# Designing a minibinder for the serine recombinase PinR

The target is the serine recombinase PinR from Pseudomonas.

Target sequence: MSRLFAYGRVSTTEQHTDNQLVALASKGFDILPARWFSEQISGGVPALQRPQFGKMFERLEAGDTLVVLKLDRLGRDVQDVLATVEKLAAVGVHVRSLDLDGVDLTSAAGKLQLTVLAAVAAFERDRIKERTKEGLARSTKKGGRPVAVETTKSVQALKAKDMTQSQVAGELKIGIATVKRHWNKA

Starting binder: QKFPFKLDPNADSIEDLMKQFKEFFKEFKKFVKKYYKGEEIDYDEMGYYLYSILFLASKVWKKMENLSPKAKEKLEKELEALLEELQ

The predicted pose of the binder on its target:
């Protein structure tokens, strides 16, 4: 009989993993308490180095299925996710992530999906490196107060694209009050 | 959209979905090659490829659940052949 395991993770600033178990149950995944593993740990820790993930991995056997709510439970980044899925597949464990519509990531269809994700993650890694270098260079050269000008420029650019104040606040990750202060500046 | 690959969200047969997989990866390889030739990444196009593969993989997976064991094995082999082309 196939056994169903699940793993949940919250950051050190979050308090509740039980909501993840409820979400799994609402999708038809009823996990026995002994097969639910959870921990409060930084997502920056590689999956197999997380204490509870490691304990769960030792319990898994061929034919078992591991279900997670989101892909980031399986690794710190896409490369870690790929390595984790490969190790699970090597011991005969099936892997499903509900944010990828529950496709079995050890199947050929799941592997094709992961291939594109890996390429996209490589592009994003290069872009993040470029932005980090640019941000550091600006920080080391910064001697004035350009922040308010930059905020106004960003708000006005998104306003020109017909975004609402709420959409602009979400896009720039600033409060609605800040958006309003810059909305009508020219 | 003005991207080279055009997703048909209404395609429902396995034959049509597999045609889209093959065309997707043909165009995706060209997109990746542009990046390695030093062209800037068009991030709208990148997001389109990500959305498209998630959509196609999900539809094929759901259809596989309703196939006989022999039909599943045949489709799995076709998908694996595509994976090997991508190496």
């Amino acid at each position: 009989m196939s056994r169903l395991f699940a793993y949940g993770r919250v950051s050190t600033t979050e308090q509740h993993t039980d909501n993840q178990l409820v979400a799994l149950a609402s999708k038809g995944f009823d996990i026995l308490p002994a097969r639910w593993f959870s921990e409060q740990i930084s997502g920056g820790v590689p999956a197999l180095q997380r204490p509870q993930f490691g304990k769960m991995f030792e319990r898994l056997e061929a034919g078992d299925t591991l279900v997670v709510l989101k892909l980031d439970r399986l690794g710190r980044d896409v490369q870690d996710v790929l390595a984790t899925v490969e190790k699970l597949a090597a011991v005969g464990v099936h892997v499903r992530s509900l944010d990828l519509d529950g496709v079995d990531l050890t199947s050929a269809a799941g592997k094709l999906q992961l291939t594109v994700l890996a390429a996209v993650a490589a592009f994003e890694r290069d872009r993040i490196k470029e932005r980090t270098k640019e941000g550091l260079a600006r920080s080391t050269k910064k001697g004035g107060r350009p922040v308010a000008v930059e905020t106004t420029k960003s708000v006005q650019a998104l306003k020109a694209k017909d975004m609402t104040q709420s959409q602009v606040a979400g896009e720039l990750k600033i409060g609605i009050a800040t958006v309003k202060r810059h909305w009508n500046k020219a | 959209q003005k991207f080279p690959f055009k997703l048909d969200p209404n395609a429902d047969s396995i034959e049509d979905l597999m045609k889209q997989f093959k065309e997707f990866f043909k165009e995706f390889k060209k997109f990746v090659k542009k990046y390695y030739k030093g062209e800037e990444i068009d991030y709208d196009e990148m997001g389109y490829y990500l959305y498209s593969i998630l959509f196609l993989a999900s539809k094929v997976w759901k259809k596989m659940e309703n196939l006989s064991p022999k039909a599943k094995e045949k489709l799995e082999k076709e998908l694996e052949a595509l994976l090997e082309e991508l190496q």

None of these binders was made or tested; all structures and binding effects are predictions.

## Trial 1

Problem: Does E76D/E80F leave the starting binder's predicted affinity intact?

Solution: No, predicted affinity drops. In binder helix 3, Glu76 hydrogen-bonds to the backbone of the target's Ala108, which the shorter Asp76 only grazes. Phe80 rests against that alanine, but apparently does not make up for the lost bond. The starting binder remains the parent.

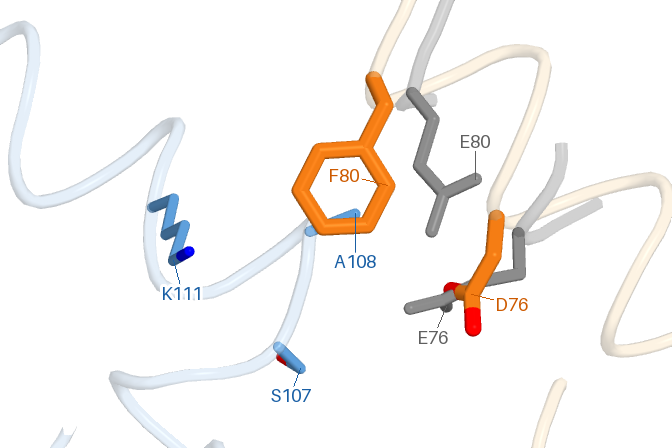
E76D/E80F near target Ser107, Ala108 and Lys111, with old side chains gray, new ones orange and target residues blue. The close-ups each come from a single predicted structure, whose polar contacts are dashed; the text follows the consensus of the predictions, so the two can differ.

## Trial 2

Problem: Say we engineer F25W/S58F/E80I into the parent. Is a gain, a loss or no real change in binding predicted?

Solution: A large loss, with no reliable binding pose. The parent's Phe25 lies against target Leu112 and Val116, where tryptophan may be too bulky. Phenylalanine also cannot replace Ser58's hydrogen bond to target Asp101. The share of each, and of Ile80, is unknown.

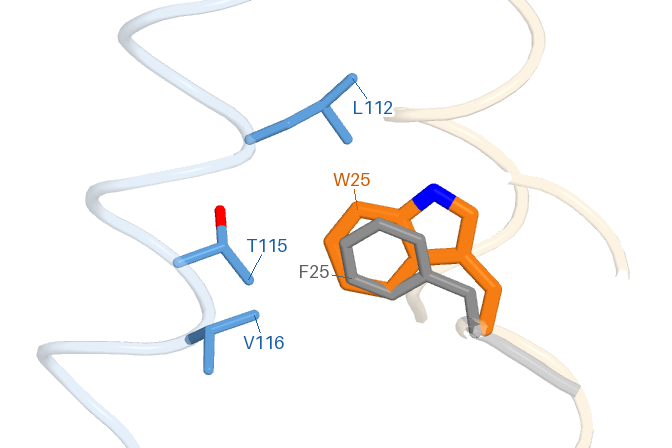
F25W overlaid on the parent's pose, beside target Leu112, Thr115 and Val116.

## Trial 3

Problem: Is the A57R/E80D/L86Q variant expected to bind less well than the parent?

Solution: Yes, much weaker binding is predicted, and the complex cannot be modelled confidently. Ala57, in binder helix 2, sits against target Gln113, perhaps leaving no room for arginine. Gln86 also makes a nonpolar contact with target Thr115 polar, while Asp80 shortens a peripheral side chain.

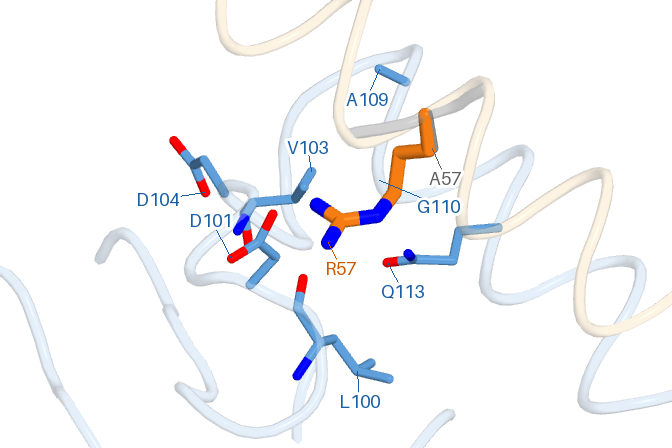
A57R overlaid on the parent's pose, near target Asp101, Ala109 and Gln113.

## Trial 4

Problem: Does Y35K/W61Y/L83Y preserve the binder's predicted affinity?

Solution: Predicted affinity actually increases. Lys35 keeps the old tyrosine's contact with target Phe123 and reaches Asp126, an acidic neighbor that suits it. Tyr61 retains tryptophan's packing and adds a hydrogen bond to target Arg96. Tyr83 stays against target Lys111 and Leu112 but leaves Ala108. Elsewhere, binder Glu80 gains a salt bridge to Lys111, and binder Ile41 loses contact with Phe123. No substitution can be credited alone, and all three pass into the new parent.

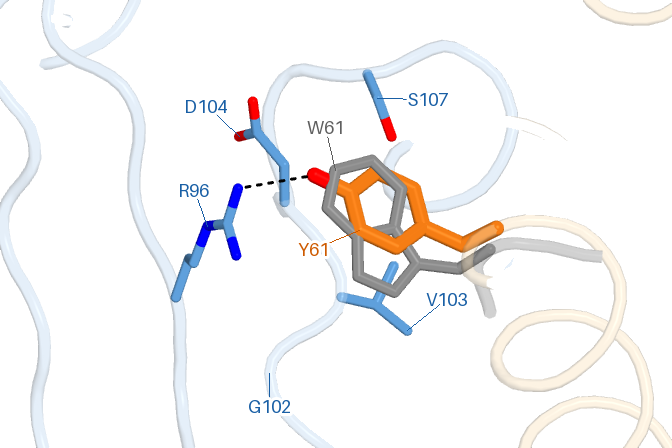
W61Y with target Arg96, Val103, Asp104 and Ser107.

## Trial 5

Problem: Suppose we introduce F28Y/Y83M. Should we expect a gain, a loss or no real change in binding?

Solution: A large predicted loss, leaving no dependable pose. Phe28, in binder helix 1, covers target Val116 and Ala119, neither of whose side chains can hydrogen-bond to a tyrosine hydroxyl. Met83 removes the ring lying against target Lys111 and Leu112. Either could be responsible.

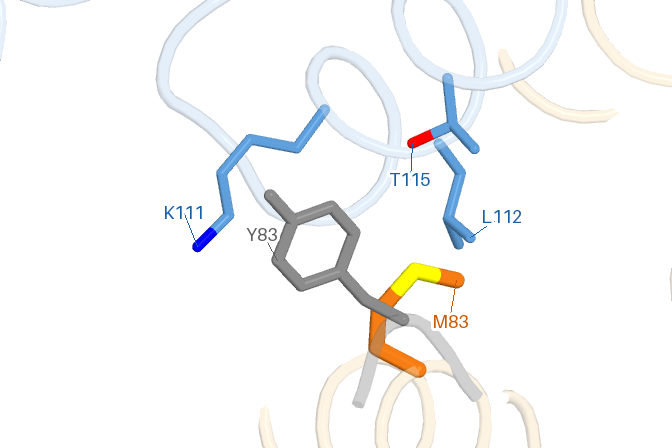
Y83M overlaid on the parent's pose, beside target Lys111, Leu112 and Thr115.

## Trial 6

Problem: Would E80Y be expected to weaken binding?

Solution: Yes, weaker binding is predicted. Tyr80 still touches target Ala108 but cannot form glutamate's salt bridge to Lys111. The pose shifts: binder Phe24 and Phe25 lose their hold on the target's Leu112/Val116 patch, while binder Tyr43 and Leu50 pick up contacts farther along. This lone substitution suggests that the charge pair helps position the binder.

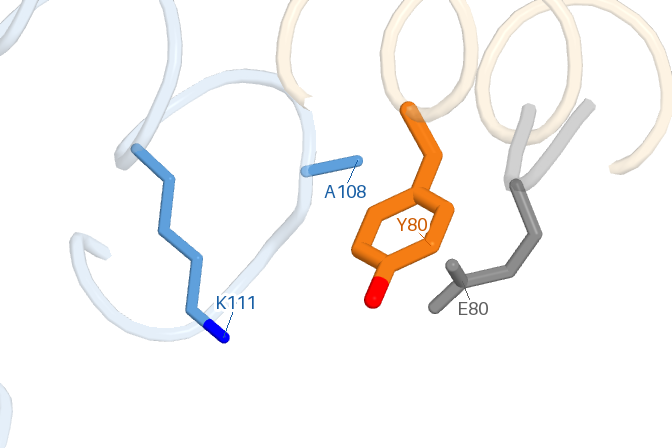
E80Y with target Ala108 and Lys111.

## Trial 7

Problem: Does predicted affinity hold up under E76D/E80M?

Solution: No, it drops sharply. Met80 touches target Ala108 but gives up the Lys111 salt bridge, and binder Phe24 and Phe25 again disengage as the pose shifts. Glu76 only brushes the target in this parent, as does Asp76 in the variant, so the contacts do not explain why the loss exceeds that of E80Y.

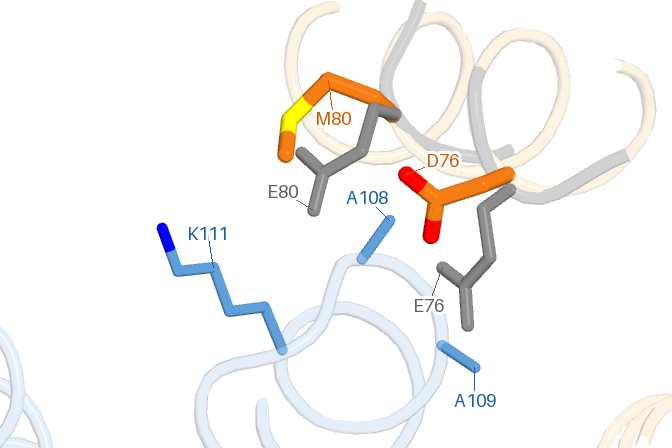
E76D/E80M near target Ala108, Ala109 and Lys111, with the parent overlaid on the variant's pose.

## Trial 8

Problem: Say we build F24H into the parent. Is the prediction a gain, a loss or no real change?

Solution: A large loss in predicted binding, and no convincing pose. Phe24 presses against target Val116. Histidine's smaller, polar ring probably makes a poor partner for valine and may also loosen the binder's own core. Here a single substitution accounts for the result.

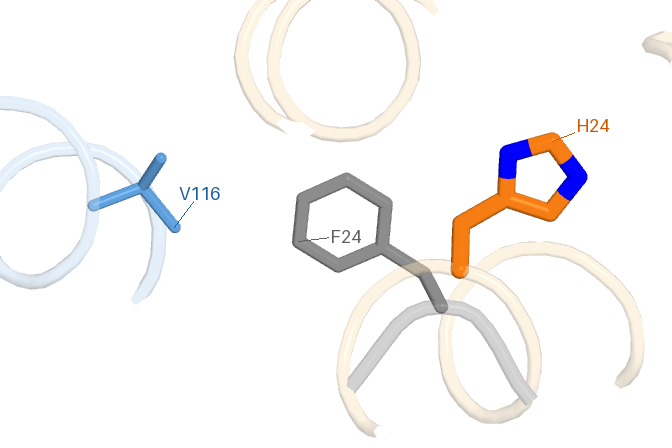
F24H overlaid on the parent's pose, beside target Val116.

## Trial 9

Problem: Is the Y61K/L82I variant predicted to bind less well than the parent?

Solution: Yes, far weaker binding is expected, with the binder's placement uncertain. Tyr61 spreads over target Val103, Asp104 and Ser107 and hydrogen-bonds to Arg96. Lysine lacks that flat surface and could be repelled by the arginine. Ile82 may also fit against target Leu112 less well than leucine does.

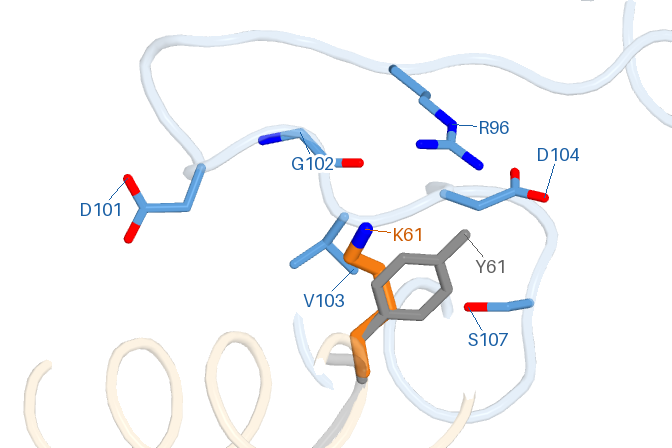
Y61K overlaid on the parent's pose, near target Arg96, Val103, Asp104 and Ser107.

## Trial 10

Problem: Does F31M/I53R/Y83D leave predicted affinity intact?

Solution: No, it falls steeply, and no trustworthy pose emerges. The parent's Phe31 meets target Phe123, Ile53 meets Gln113 and Val116, and Tyr83 meets Lys111 and Leu112. Placing two charges against this largely nonpolar helix face is plausibly costly, though losing the Phe31 ring may contribute.

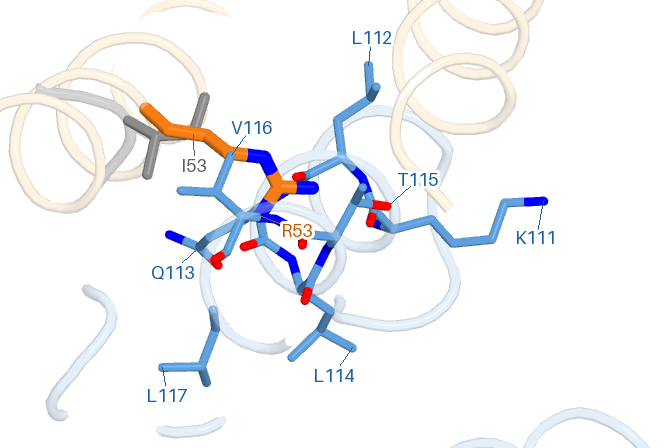
I53R overlaid on the parent's pose, near target Gln113, Val116 and Leu117.

## Trial 11

Problem: Suppose the binder receives F25L/F28L/L54I. Is binding predicted to gain, lose or stay much the same?

Solution: A large loss is predicted, without a credible pose. The parent's two rings together cover target Leu112, Val116 and Ala119, and smaller leucines may leave gaps. Ile54 also changes the branching beside target Gln113. Hydrophobicity alone seems insufficient without the matching size and shape.

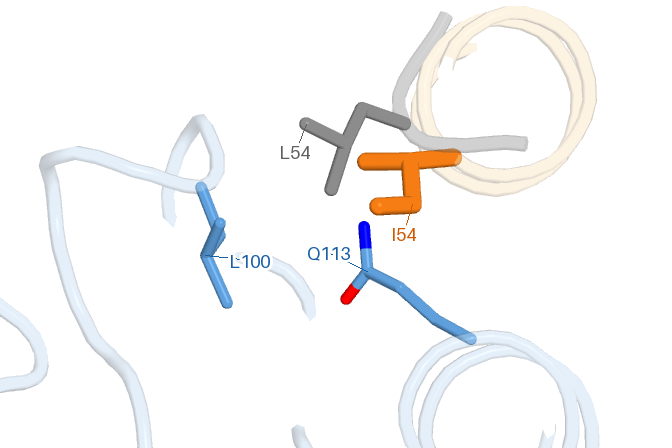
L54I overlaid on the parent's pose, beside target Leu100 and Gln113.

## Trial 12

Problem: Would Q1S/Y61W be expected to bind less well than the parent?

Solution: No; better binding is predicted. Trp61 keeps the packing on target Val103 and Asp104 but loses the Ser107 contact and the Arg96 hydrogen bond, which thus appears dispensable. Binder Leu50 gains contact with target Val120, while neither Gln1 nor Ser1 steadily touches the target. These contacts do not clearly explain the improvement. Both substitutions are carried forward.

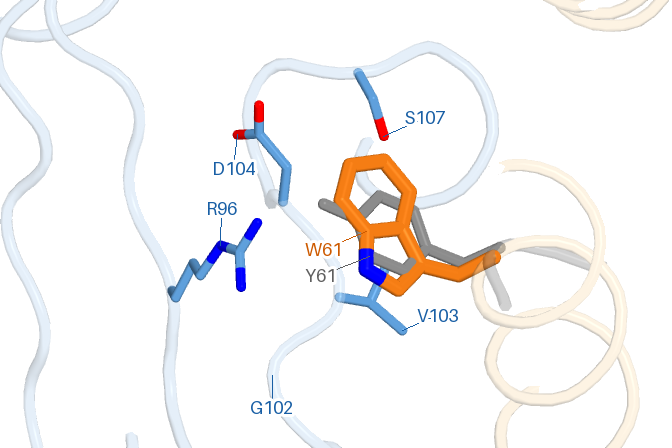
Y61W near target Arg96, Val103, Asp104 and Ser107, with the parent overlaid on the variant's pose.

## Trial 13

Problem: Does F24Y/G47N/S58L maintain predicted affinity?

Solution: No, it drops heavily, and the pose is unresolved. Leu58 cannot make serine's hydrogen bond to target Asp101 and may crowd that loop. Tyr24 brings a hydroxyl toward nonpolar target Val116. Gly47 has no steady target contact, but its replacement cannot be ruled out as a cause.

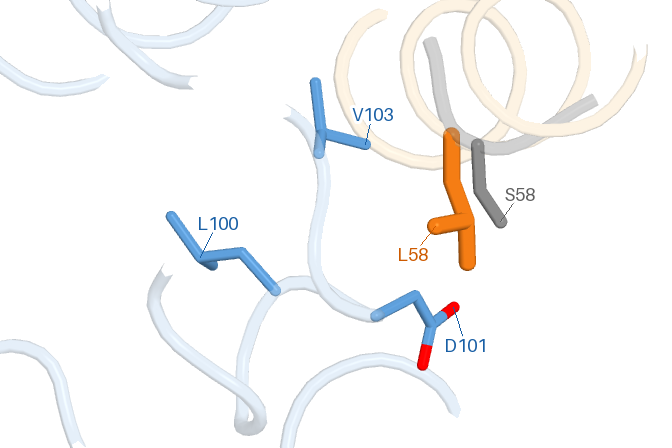
S58L overlaid on the parent's pose, beside target Leu100, Asp101 and Val103.

## Trial 14

Problem: Say we engineer L54V/E76A/L82W into the parent. Is a gain, a loss or no real change in binding expected?

Solution: A large loss, with the binder modelled in a different pose. Val54 still meets target Leu100 and Gln113. However, Ala76 loses the hydrogen bond this parent makes to the target's Ala108 backbone, and Trp82 loses leucine's contact with Leu112. Helix 3 may therefore be less well anchored.

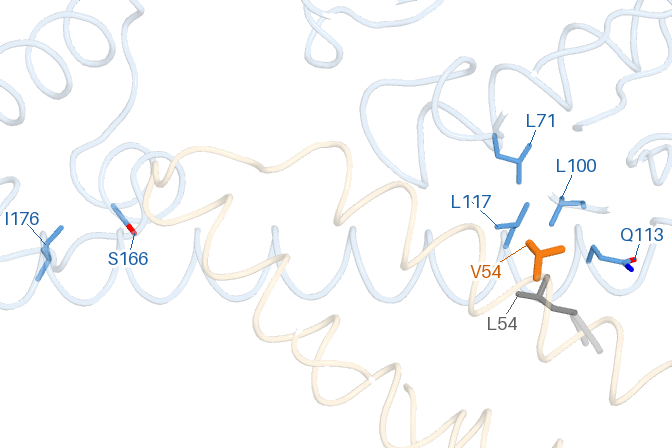
L54V with target Leu100, Gln113 and Leu117.

## Trial 15

Problem: Is weaker binding expected from F24Y/F25H/Y83F?

Solution: Yes, much weaker binding is predicted, and no pose is well supported. Tyr24 and His25 both add polarity where phenylalanines cover the target's Leu112/Val116 patch, a plausible cause. Phe83 keeps a ring and drops only the hydroxyl, though its effect is not isolated.

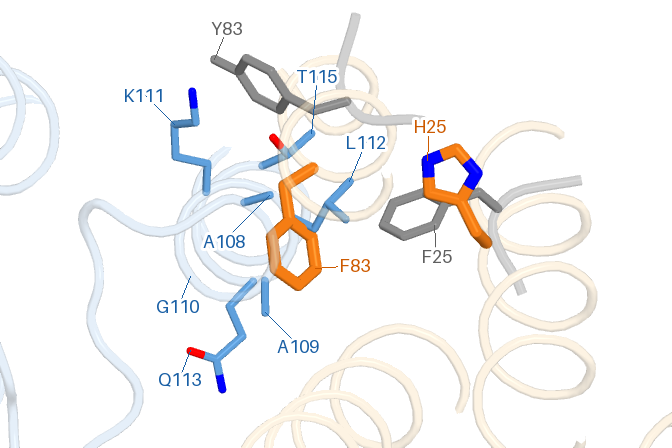
F25H and Y83F overlaid on the parent's pose, near target Lys111, Leu112 and Thr115.

## Trial 16

Problem: Does L54R leave the binder's predicted affinity intact?

Solution: Predicted affinity actually increases. Leu54 rests on target Leu100 and Gln113, whereas Arg54 reaches the acidic loop to form a salt bridge with Asp101. As the pose shifts, binder Ala57 gains contact with target Ala109, binder Met46 leaves target Glu124, and binder Ser58 loses its hydrogen bond to Asp101. The charge pair likely outweighs these losses, and the substitution is kept.

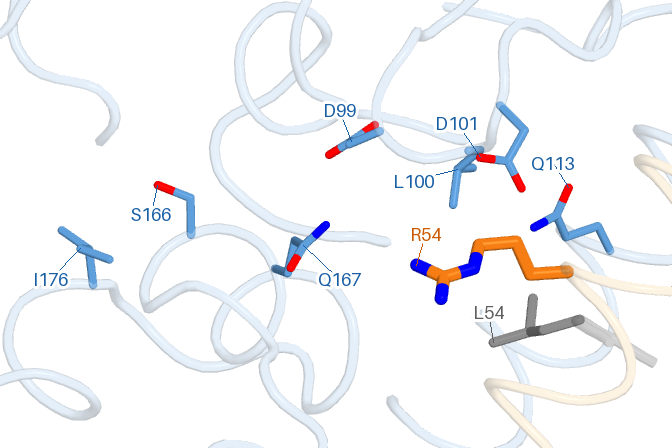
L54R with target Leu100, Asp101 and Gln113.

## What this target wants from a binder

The best design carries Q1S/Y35K/L54R/L83Y, with Trp61 restored. It is predicted to bind far better than the starting binder, through a confidently modelled interface.

Final binder: SKFPFKLDPNADSIEDLMKQFKEFFKEFKKFVKKKYKGEEIDYDEMGYYLYSIRFLASKVWKKMENLSPKAKEKLEKELEALYEELQ

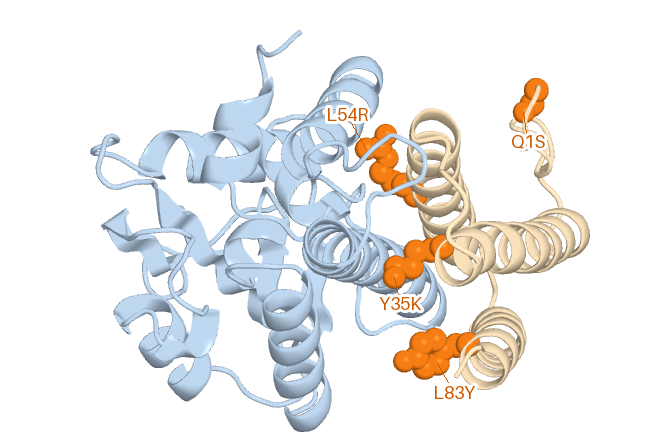
The final complex, with the target pale blue, the binder pale orange and side chains that differ from the start as orange spheres.

The predictions favor a nonpolar center over the target's Leu112, Val116, Ala119 and Val120. The binder supplies it with phenylalanines at 21, 24, 25 and 28, supported by Met46, Leu50, Ile53, Leu79 and Leu82. Single substitutions back Phe24 over histidine, as well as two charges at the rim: binder Arg54 facing target Asp101, and binder Glu80 facing target Lys111.

The evidence is less direct for the binder's Lys35 near target Asp126, Glu76 at the Ala108 backbone, aromatic rings at 61 and 83, and small residues at 57 and 58, because these positions change only in combinations. Overall, the predictions argue against shrinking the central phenylalanines or making them polar, placing charges against the nonpolar face, crowding positions 57 and 58, and giving up the salt bridge to target Lys111.